User: What are the two sequences, and where does the binder sit?

Model: The target is a protein, possibly one domain of it, encoded in Photorhabdus luminescens subsp. laumondii TTO1 complete genome segment 10/17. The binder is a nanobody, numbered here straight along its chain, not by an antibody scheme.

Target sequence: MYYYSAKTNGFYPIELEQNYIASGSLPDDVIEVSLDIYQEYAANNAPEGKYRIAGQNGLPEWADISPPTKEELQQYVESKKQQFIVESSQQIAPLQDAVDLGIATQEEEAALLVWKKYRVMLNRIDISQAPDIEWPEQPK

Starting binder: EVQLVESGGGLVQAGGSLGLSCSASGLVRFLRATGWYRQAPGKQREFVARILDDGKTDYADTVKGRFTISRDNAKNTVYLQMNSLKPEDTAVYYCSSYNIVGETYWGQGTLVTVSS

Co-folded model of the target and the binder:
């Protein structure tokens, strides 16, 4: 059986209570919790994207990692957009060179059009709509 | 947009030490956390350690005091120093990160074998 302390967000085996008292390390807000609570919140892995907090009822709860601000979401979308634009430009450059020199294969001409369309769609993305962005499908 | 590459796995004797590295590339500045998970044969993948973007660390109870997670932001690399290794630490160790929109990235894993 375990104690839980909301003040420390920690679990304390009840059989070690005297050790905690002797060292002055037992929080004054401990409550006895079930083995099921201990297993979910301490022994088992945290759910993905979550961490344990002390809940308002004095019991453990899962919380999300800090939510991003609107500004952070817009910076993320802008950075992702620019990364995709740079990557698409790197794909386009040799294809455009082949077309400009008159030596492009039919496959290269087709690829150039697909990549250029993709880059046009990327440039039209409105970052103010972050995080609700519909990203164009990257060419293969 | 983020690639994770683990290195440093290998064979080590019980009681020994081993350091793992996880190198991240791409849109790494928006990562919120990077950590290590491990999976022994026939077992579920389990959490080992995590370092948050603010520097706070978390450890599984089974590794506390033996493992240390750290980060070098200049190299975009997260390290796991494993000391006092036991045969039950044998597993494939995976680096994992997630970003500010909840997208999760995984490395391919690196095998750690601890012989008795």
């Amino acid at each position: 059986m375990y104690y839980y302390s909301a003040k420390t967000n920690g679990f304390y085996p009840i059989e070690l209570e005297q050790n905690y008292i002797a060292s002055g390390s037992l929080p004054d807000d401990v409550i006895e919790v079930s083995l099921d609570i201990y297993q979910e919140y301490a022994a088992n892995n945290a759910p993905e994207g979550k961490y344990r907090i002390a809940g308002q009822n004095g019991l453990p709860e899962w919380a999300d990692i800090s939510p991003p601000t609107k500004e952070e979401l817009q910076q993320y979308v802008e950075s992702k957009k620019q990364q995709f634009i740079v990557e698409s430009s790197q794909q386009i450059a040799p294809l455009q060179d082949a077309v400009d020199l008159g030596i492009a294969t039919q496959e290269e001409e087709a690829a150039l059009l697909v990549w250029k369309k993709y880059r046009v769609m990327l440039n039209r993305i409105d970052i103010s709509q972050a995080p609700d962005i519909e990203w164009p499908e990257q060419p293969k | 947009e983020v690639q994770l590459v683990e290195s440093g796995g290998g064979l080590v004797q019980a009681g020994g030490s081993l350091g793992l590295s996880c190198s991240a590339s791409g849109l790494v500045r928006f990562l919120r956390a990077t950590g290590w998970y491990r999976q022994a044969p026939g077992k579920q993948r389990e959490f080992v350690a995590r370092i948050l973007d603010d520097g706070k660390t978390d450890y599984a109870d089974t590794v506390k005091g033996r493992f240390t997670i750290s980060r070098d932001n200049a190299k975009n690399t997260v390290y796991l120093q494993m000391n006092s290794l036991k045969p039950e630490d044998t597993a494939v160790y995976y680096c994992s990160s997630y970003n500010i929109v909840g997208e999760t990235y995984w490395g391919q894993g690196t095998l750690v074998t601890v012989s008795s």

Structures and binding verdicts alike are computed, the verdicts from a predicted interface score; nothing here is measured.

The site joins a helical face of the target (E72, L73, Q75, Y76, S79, K80, Q83, F84) to nearby strands and loops, including E48, G49, Y51, R52, I65 and P68. In the starting model, the binder's CDR1 lies along the helical face: L27 and F30 make nonpolar contacts there, and R29 hydrogen-bonds to S79. From CDR3, I100 reaches P68, E72, L73 and Y76, N99 hydrogen-bonds to Y76, and E103 pairs with K80. This start is the first incumbent.

User: Trial 1 is F30I, in CDR1. Is that variant predicted to bind the target more tightly or more loosely than the incumbent?

Model: Much more loosely, by prediction, so F30 stays. In the incumbent, F30 lies against target residues Q75, Y76 and S79. The I30 variant gives no dependable pose, so its new contacts can't be read. A likely reason is that isoleucine lacks the flat aromatic ring that F30 offers to Y76 and its neighbors.

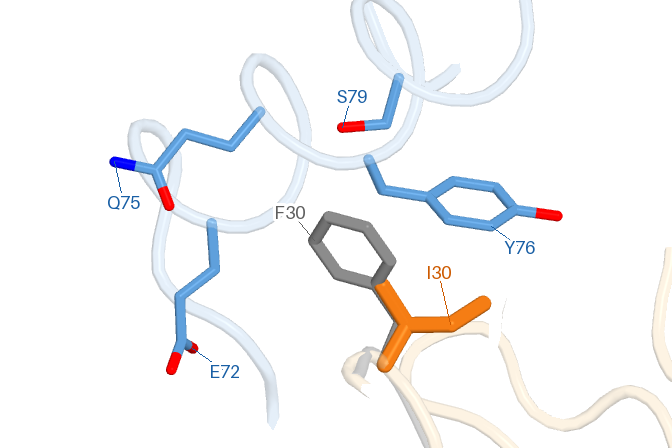
F30I in close-up, with the old side chain in gray, the new one in orange and target residues E72, Q75, Y76 and S79 in blue. In every panel, a dashed line is a polar contact in that particular model; some don't hold up in repeat predictions, and the text doesn't count them.

User: Trial 2 is N99V, in CDR3. How would it change the interaction with the target?

Model: It is predicted to strengthen it, and V99 is carried forward. N99 hydrogen-bonds to target Y76; V99 instead makes nonpolar contact with that same tyrosine. Valine plausibly suits the ring's nonpolar surface, but the whole pose also shifts. Binder A33 and L52 now meet target I65, and D61 hydrogen-bonds to the backbone of F11, while E1 loses its contact with K80. The gain can't be pinned on the valine contact alone.

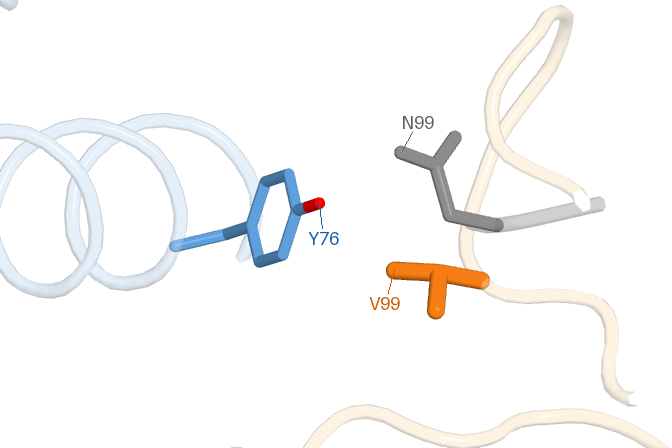
N99V in close-up, with target residue Y76.

User: Consider I100W, trial 3, next door in CDR3. Does it raise, lower or preserve binding?

Model: The prediction is that it lowers binding greatly, so I100 remains. That isoleucine nestles against target P68, L73 and Y76. With W100 the model settles on no trustworthy arrangement. Tryptophan is far larger than isoleucine, so crowding is a reasonable inference, though without a reliable pose it can't be seen directly.

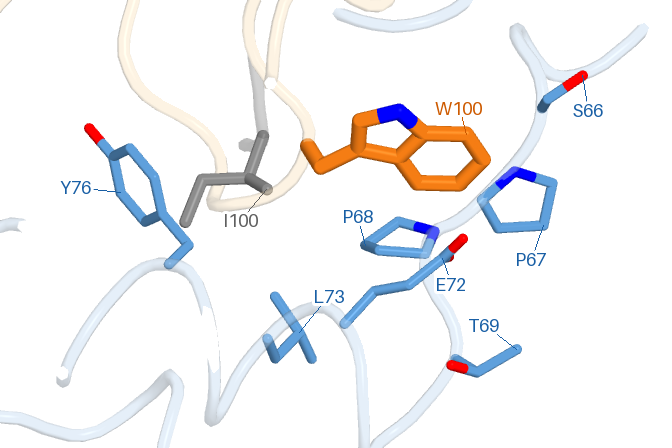
I100W in close-up, with target residues including P68, L73 and Y76.

User: Trial 4 is Y98V, also in CDR3. Is this variant predicted to be a weaker binder than the incumbent, or a stronger one?

Model: Weaker, by prediction, and Y98 stays. Y98 rests on target G49 and I65, whereas V98 keeps no steady contact with the target. Valine is probably too small to cover the same surface. Other links disappear too: the backbone hydrogen bonds from binder R45 and F47 to target N45, and the salt bridge between binder D61 and target R52.

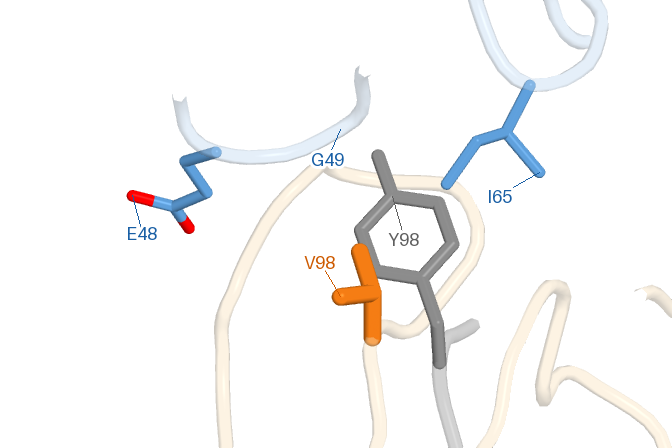
Y98V in close-up, with target residues E48, G49 and I65.

User: Trial 5 stays at that position with Y98N. Does it give the binder better predicted affinity than the incumbent has?

Model: No, much poorer predicted affinity; Y98 is kept. The tyrosine's contacts with target G49 and I65 are the ones at stake, and the N98 model is too uncertain to show what replaces them. Asparagine is small and polar, which probably makes it a poor partner for nonpolar I65.

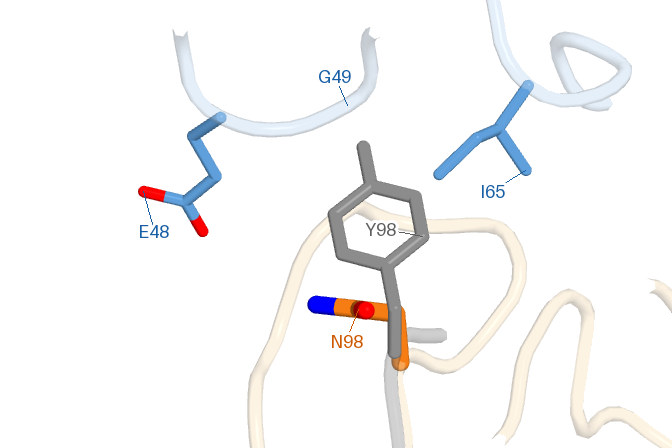
Y98N in close-up, with target residues E48, G49 and I65.

User: Trial 6 is D58Y, in CDR2. Does binding survive it intact?

Model: No, it is expected to weaken severely, so D58 stays. In the incumbent, D58 only grazes target Y51 and R52, and the Y58 variant has no reliable pose. Such slight contact doesn't fully explain so large a loss. One possible factor is charge: aspartate is negative and R52 positive, and tyrosine gives up that attraction.

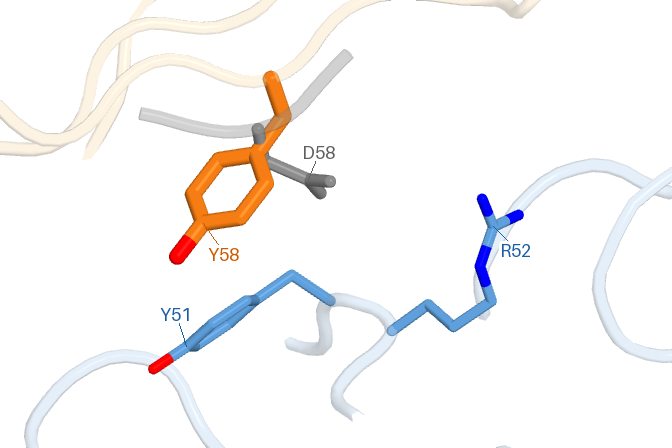
D58Y in close-up, with target residues Y51 and R52.

User: Back to CDR3 for trial 7, Y98R. Is the variant's predicted hold on the target tighter or looser than the incumbent's?

Model: Much looser, according to the prediction, and the incumbent is unchanged. Y98 sits on target G49 and I65; R98 yields no pose worth reading. Arginine is long enough to reach, so size alone may not be the issue. Its charge is probably unwelcome beside nonpolar I65.

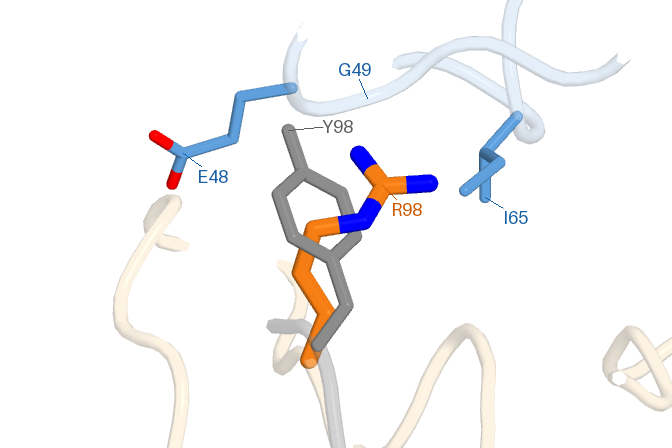
Y98R in close-up, with target residues E48, G49 and I65.

User: Trial 8 is I100L, a swap between two aliphatic side chains. How would it alter the interaction?

Model: It is predicted to strengthen it by a large margin, and L100 joins V99 in the incumbent. Yet the listed contacts shrink: I100 touches target P68, L73 and Y76, while L100 keeps only Y76. Leucine preserves the size and nonpolar character of isoleucine, but the contacts don't explain the size of the gain.

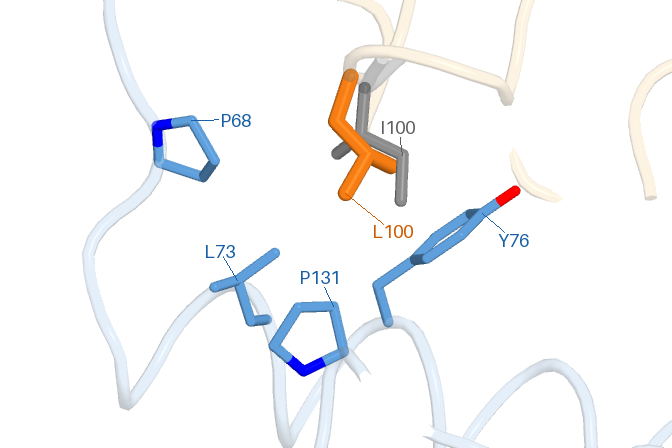
I100L in close-up, with target residues P68, L73, Y76 and P131.

User: Trial 9 combines three substitutions: D53S in CDR2, with V99F and E103W in CDR3. Do they raise, lower or preserve binding?

Model: Together they are predicted to lower it greatly, so none is kept. D53 has only a marginal touch on target S66. V99 lies against Y76. E103 does more, with a hydrogen bond and side-chain contact to Y76 and a salt bridge to K80. Tryptophan can't supply that negative charge, which may contribute, but the variant's pose is unreliable and the trio can't be separated.

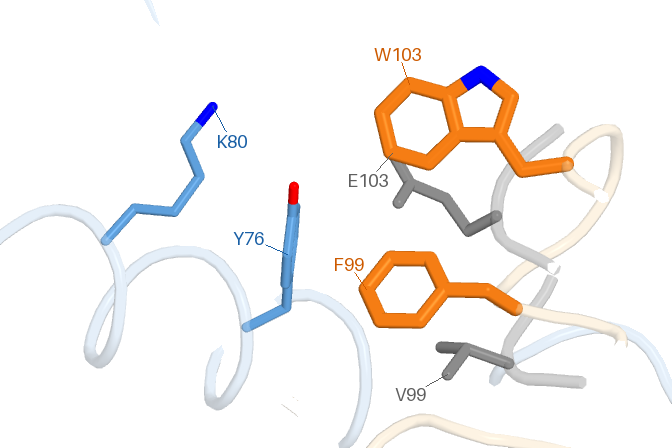
E103W and V99F in close-up, with target residues Y76 and K80.

User: Trial 10 is another trio: D53L and D58Y in CDR2, plus L100Y in CDR3. Is this variant predicted to be the weaker binder or the stronger?

Model: Weaker by far, in the prediction, and all three are dropped. D53 lightly meets target S66, D58 lightly meets Y51 and R52, and L100 contacts Y76. No credible pose emerges for the variant. D58Y also fares far worse alone in trial 6, against an earlier incumbent, so it may be part of the trouble; the shares of D53L and L100Y stay unknown.

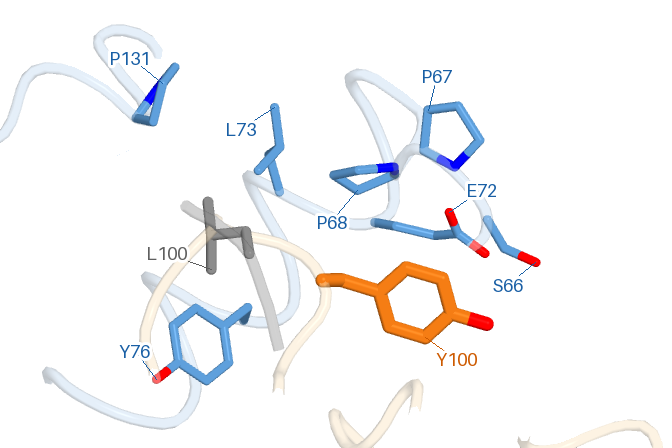
L100Y in close-up, with target residues including P68, E72, L73 and Y76.

User: Trial 11 is L27W, in CDR1. Does the change give better predicted affinity than the incumbent's?

Model: No, far poorer predicted affinity, so L27 stays. L27 touches target Y76, S79 and K80. W27 holds on to Y76 and K80 and adds both contact and a hydrogen bond to Q83, so locally it looks busy. Elsewhere, though, E1 loses F84, the G102 backbone loses its hydrogen bond to E48, and Y105 loses its hydrogen bond to Y76. The bulkier tryptophan may disturb its neighbors more than it helps.

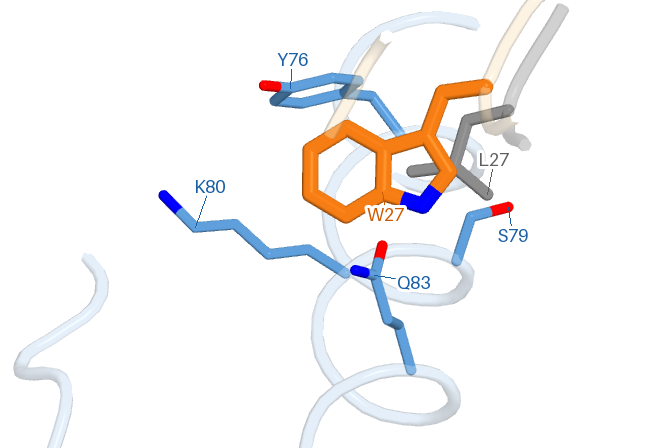
L27W in close-up, with target residues Y76, S79, K80 and Q83.

User: Trial 12 returns to CDR2 with D58S. Does binding come through this one intact?

Model: No, the prediction is a severe weakening, and D58 remains. S58 still brushes target Y51 but no longer R52. As with D58Y, the negative charge near R52 is gone, a plausible shared cause. Contacts also move at a distance: L27 gains Q83 and L100 gains P68 and E72, while E1 loses Q83 and the G102 backbone loses its hydrogen bond to E48.

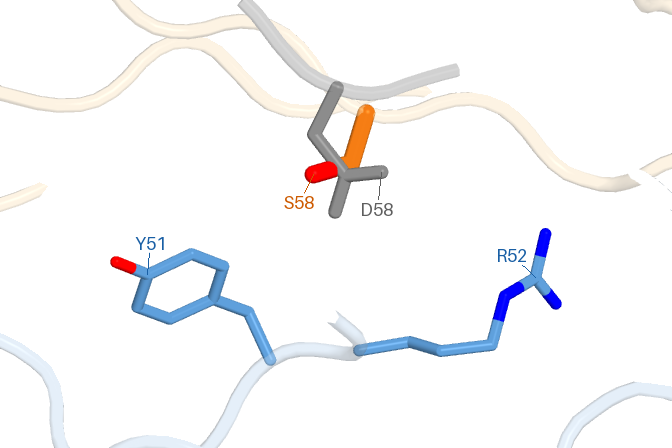
D58S in close-up, with target residues Y51 and R52.

User: Trial 13 is F30V, in CDR1. Is it predicted to hold the target more tightly than the incumbent, or more loosely?

Model: Far more loosely, the model predicts, so F30 holds its place. The phenylalanine covers target Q75, Y76 and S79, and V30 leaves the pose unresolved. Valine, like isoleucine in trial 1, has no aromatic ring and is smaller than phenylalanine; that shared lack fits both results.

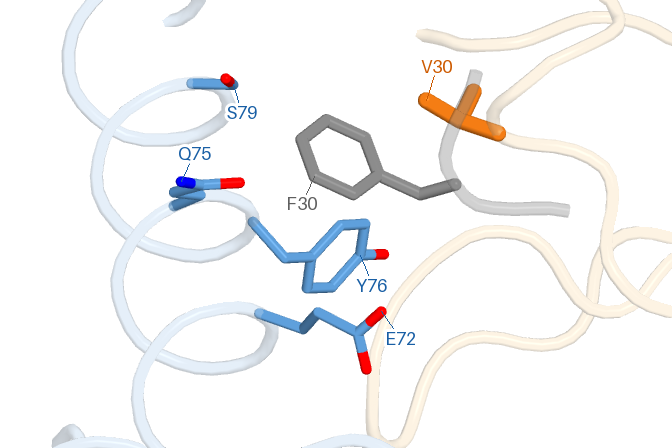
F30V in close-up, with target residues E72, Q75, Y76 and S79.

User: Trial 14 is Y105P, late in CDR3. What would it do to the interaction?

Model: It would weaken it greatly, by prediction, and Y105 stays. Y105 hydrogen-bonds to target Y76. Proline's side chain can't form hydrogen bonds, so that link can't be replaced in kind. The P105 variant has no dependable pose, so any wider effect on the loop is hidden.

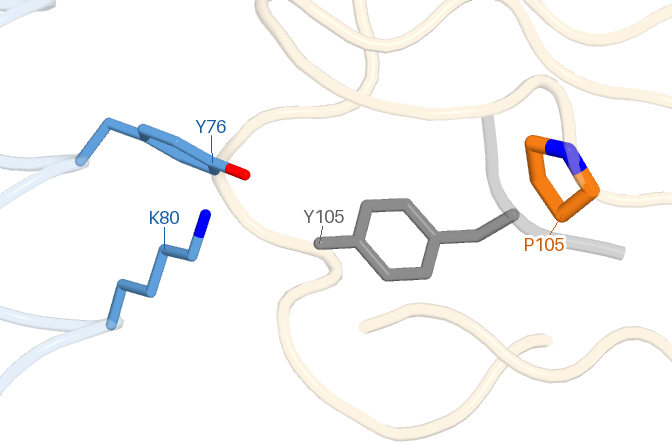
Y105P in close-up, with target residues Y76 and K80.

User: Consider R29N, trial 15, in CDR1. Is binding raised, lowered or preserved?

Model: Lowered, and by a wide margin in the prediction; R29 is retained. R29 hydrogen-bonds to target S79, while N29 finds no lasting contact, perhaps because asparagine is shorter. The surroundings change as well. L27 trades Y76 for Q83, L100 gains P68 and V101 gains Y76, but E103 loses its side-chain contact with Y76 and the G102 backbone loses its hydrogen bond to E48.

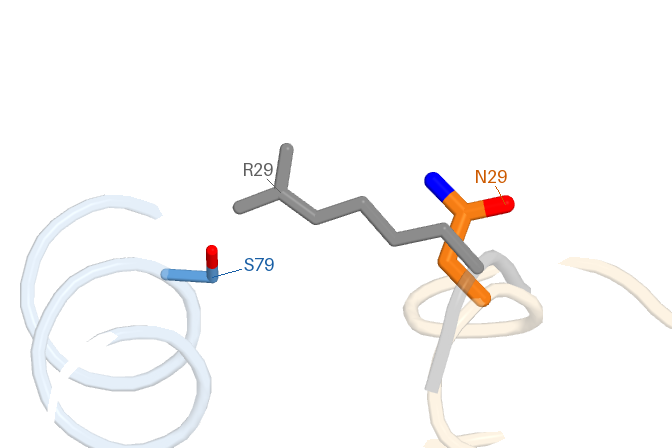
R29N in close-up, with target residue S79.

User: Trial 16 tries Y98N again, now on an incumbent that carries V99 and L100. Is the variant predicted to be weaker or stronger than that incumbent?

Model: Much weaker, by prediction, so Y98 stays again. Here Y98 reaches target E48 as well as G49 and I65, and N98 once more leaves no reliable pose. The new background doesn't rescue it, which fits the idea that small, polar asparagine can't stand in for a broad aromatic side chain.

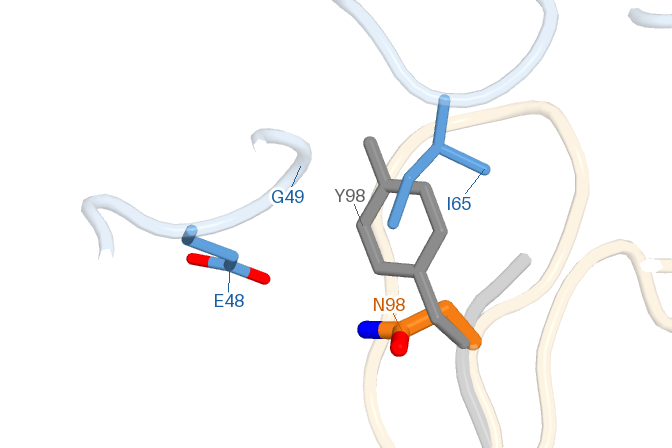
Y98N in close-up, with target residues E48, G49 and I65.

User: Trial 17 makes three substitutions together: V28T in CDR1, with L100I and T104S in CDR3. Is the predicted affinity better than the incumbent's?

Model: Yes, better predicted affinity, and T28, I100 and S104 are all carried forward. Position 28 has no steady target contact before or after. S104 keeps the hydrogen bond T104 makes to target E48; both side chains carry a hydroxyl. I100 exchanges L100's contact with Y76 for P68 and L73. Nearby, R32 gains a hydrogen bond to the backbone of P67 and V101 gains contact with E48, while E1 loses Q83. Which substitution brings the gain can't be told.

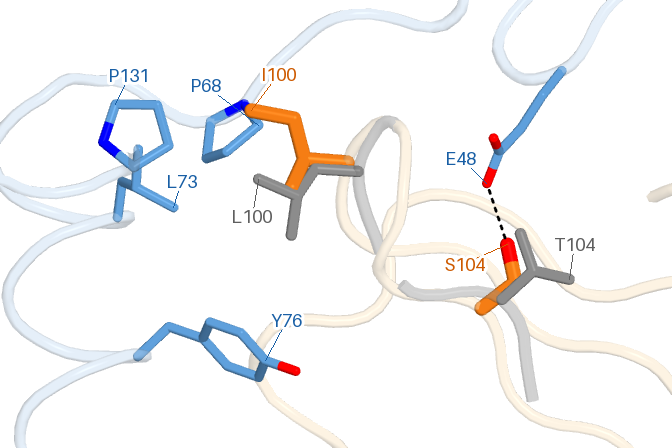
L100I and T104S in close-up, with target residues E48, P68, L73, Y76 and P131.

User: Trial 18 is D58N in CDR2 with Y98K and I100T in CDR3. Does binding survive this set?

Model: No, it is predicted to weaken drastically, and the incumbent stands. D58 lightly touches target Y51 and R52, Y98 covers E48, G49 and I65, and I100 meets P68 and L73. The set removes a negative charge, an aromatic ring and a nonpolar side chain, any of which might matter. No firm pose is available, and the three effects can't be divided.

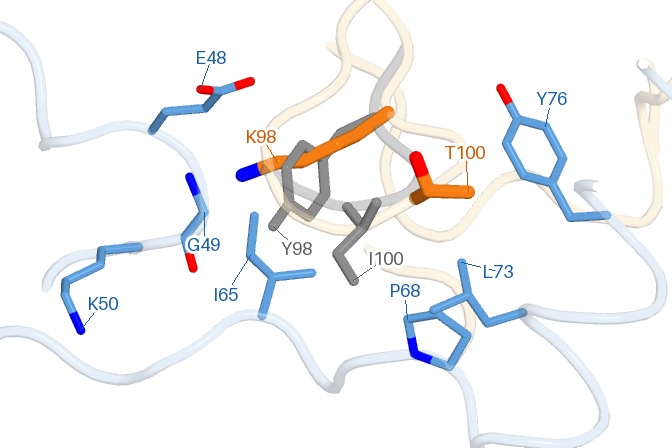
I100T and Y98K in close-up, with target residues including E48, G49, I65, P68 and L73.

User: Which design is the overall best, and how does it differ from the start?

Model: It is the incumbent from trial 17, predicted to bind far better than the start. It differs by V28T, N99V and T104S; position 100 has gone from isoleucine to leucine and back.

Best design: EVQLVESGGGLVQAGGSLGLSCSASGLTRFLRATGWYRQAPGKQREFVARILDDGKTDYADTVKGRFTISRDNAKNTVYLQMNSLKPEDTAVYYCSSYVIVGESYWGQGTLVTVSS

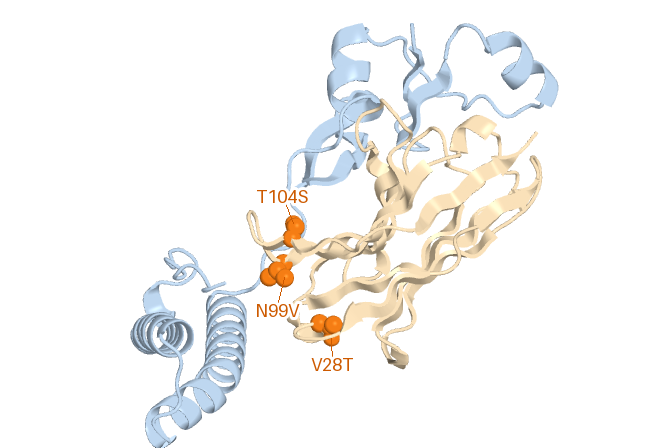
The whole final complex, with the target in pale blue, the binder in pale orange and the side chains that differ from the start as orange spheres.

User: So what does this target want from a binder?

Model: The predictions favor a nonpolar and aromatic core, ringed by well-placed polar and charged groups.

Along the target's helical face, they favor phenylalanine at 30, since isoleucine and valine both fare far worse, and leucine at 27 over bulky tryptophan. Arginine at 29, bonded to S79, outdoes asparagine, and tyrosine at 105, bonded to Y76, outdoes proline.

At 98, near G49 and I65, tyrosine is the clear preference: valine is worse, and asparagine and arginine far worse. Lysine fails too, but only in a set. At 99, valine against Y76 improves on asparagine; phenylalanine is tried only in a failing trio.

Position 100 favors a mid-sized aliphatic side chain by P68, L73 and Y76. Tryptophan is far worse, and tyrosine and threonine appear only in failing sets. Leucine beats isoleucine alone, yet isoleucine returns within a better trio, so the choice between them is open.

Aspartate at 58 deserves keeping despite its light contact: tyrosine and serine each do far worse, perhaps because R52 prefers a negative charge nearby. E103, paired with K80, also looks worth keeping, though its replacement is never tested alone.

What to avoid, then, is swapping the aromatics at 30 and 98 for smaller side chains, placing charge at 98, putting tryptophan at 27 or 100, and dismissing a residue because its contacts look minor. Whether the best design really binds remains unknown until it is measured.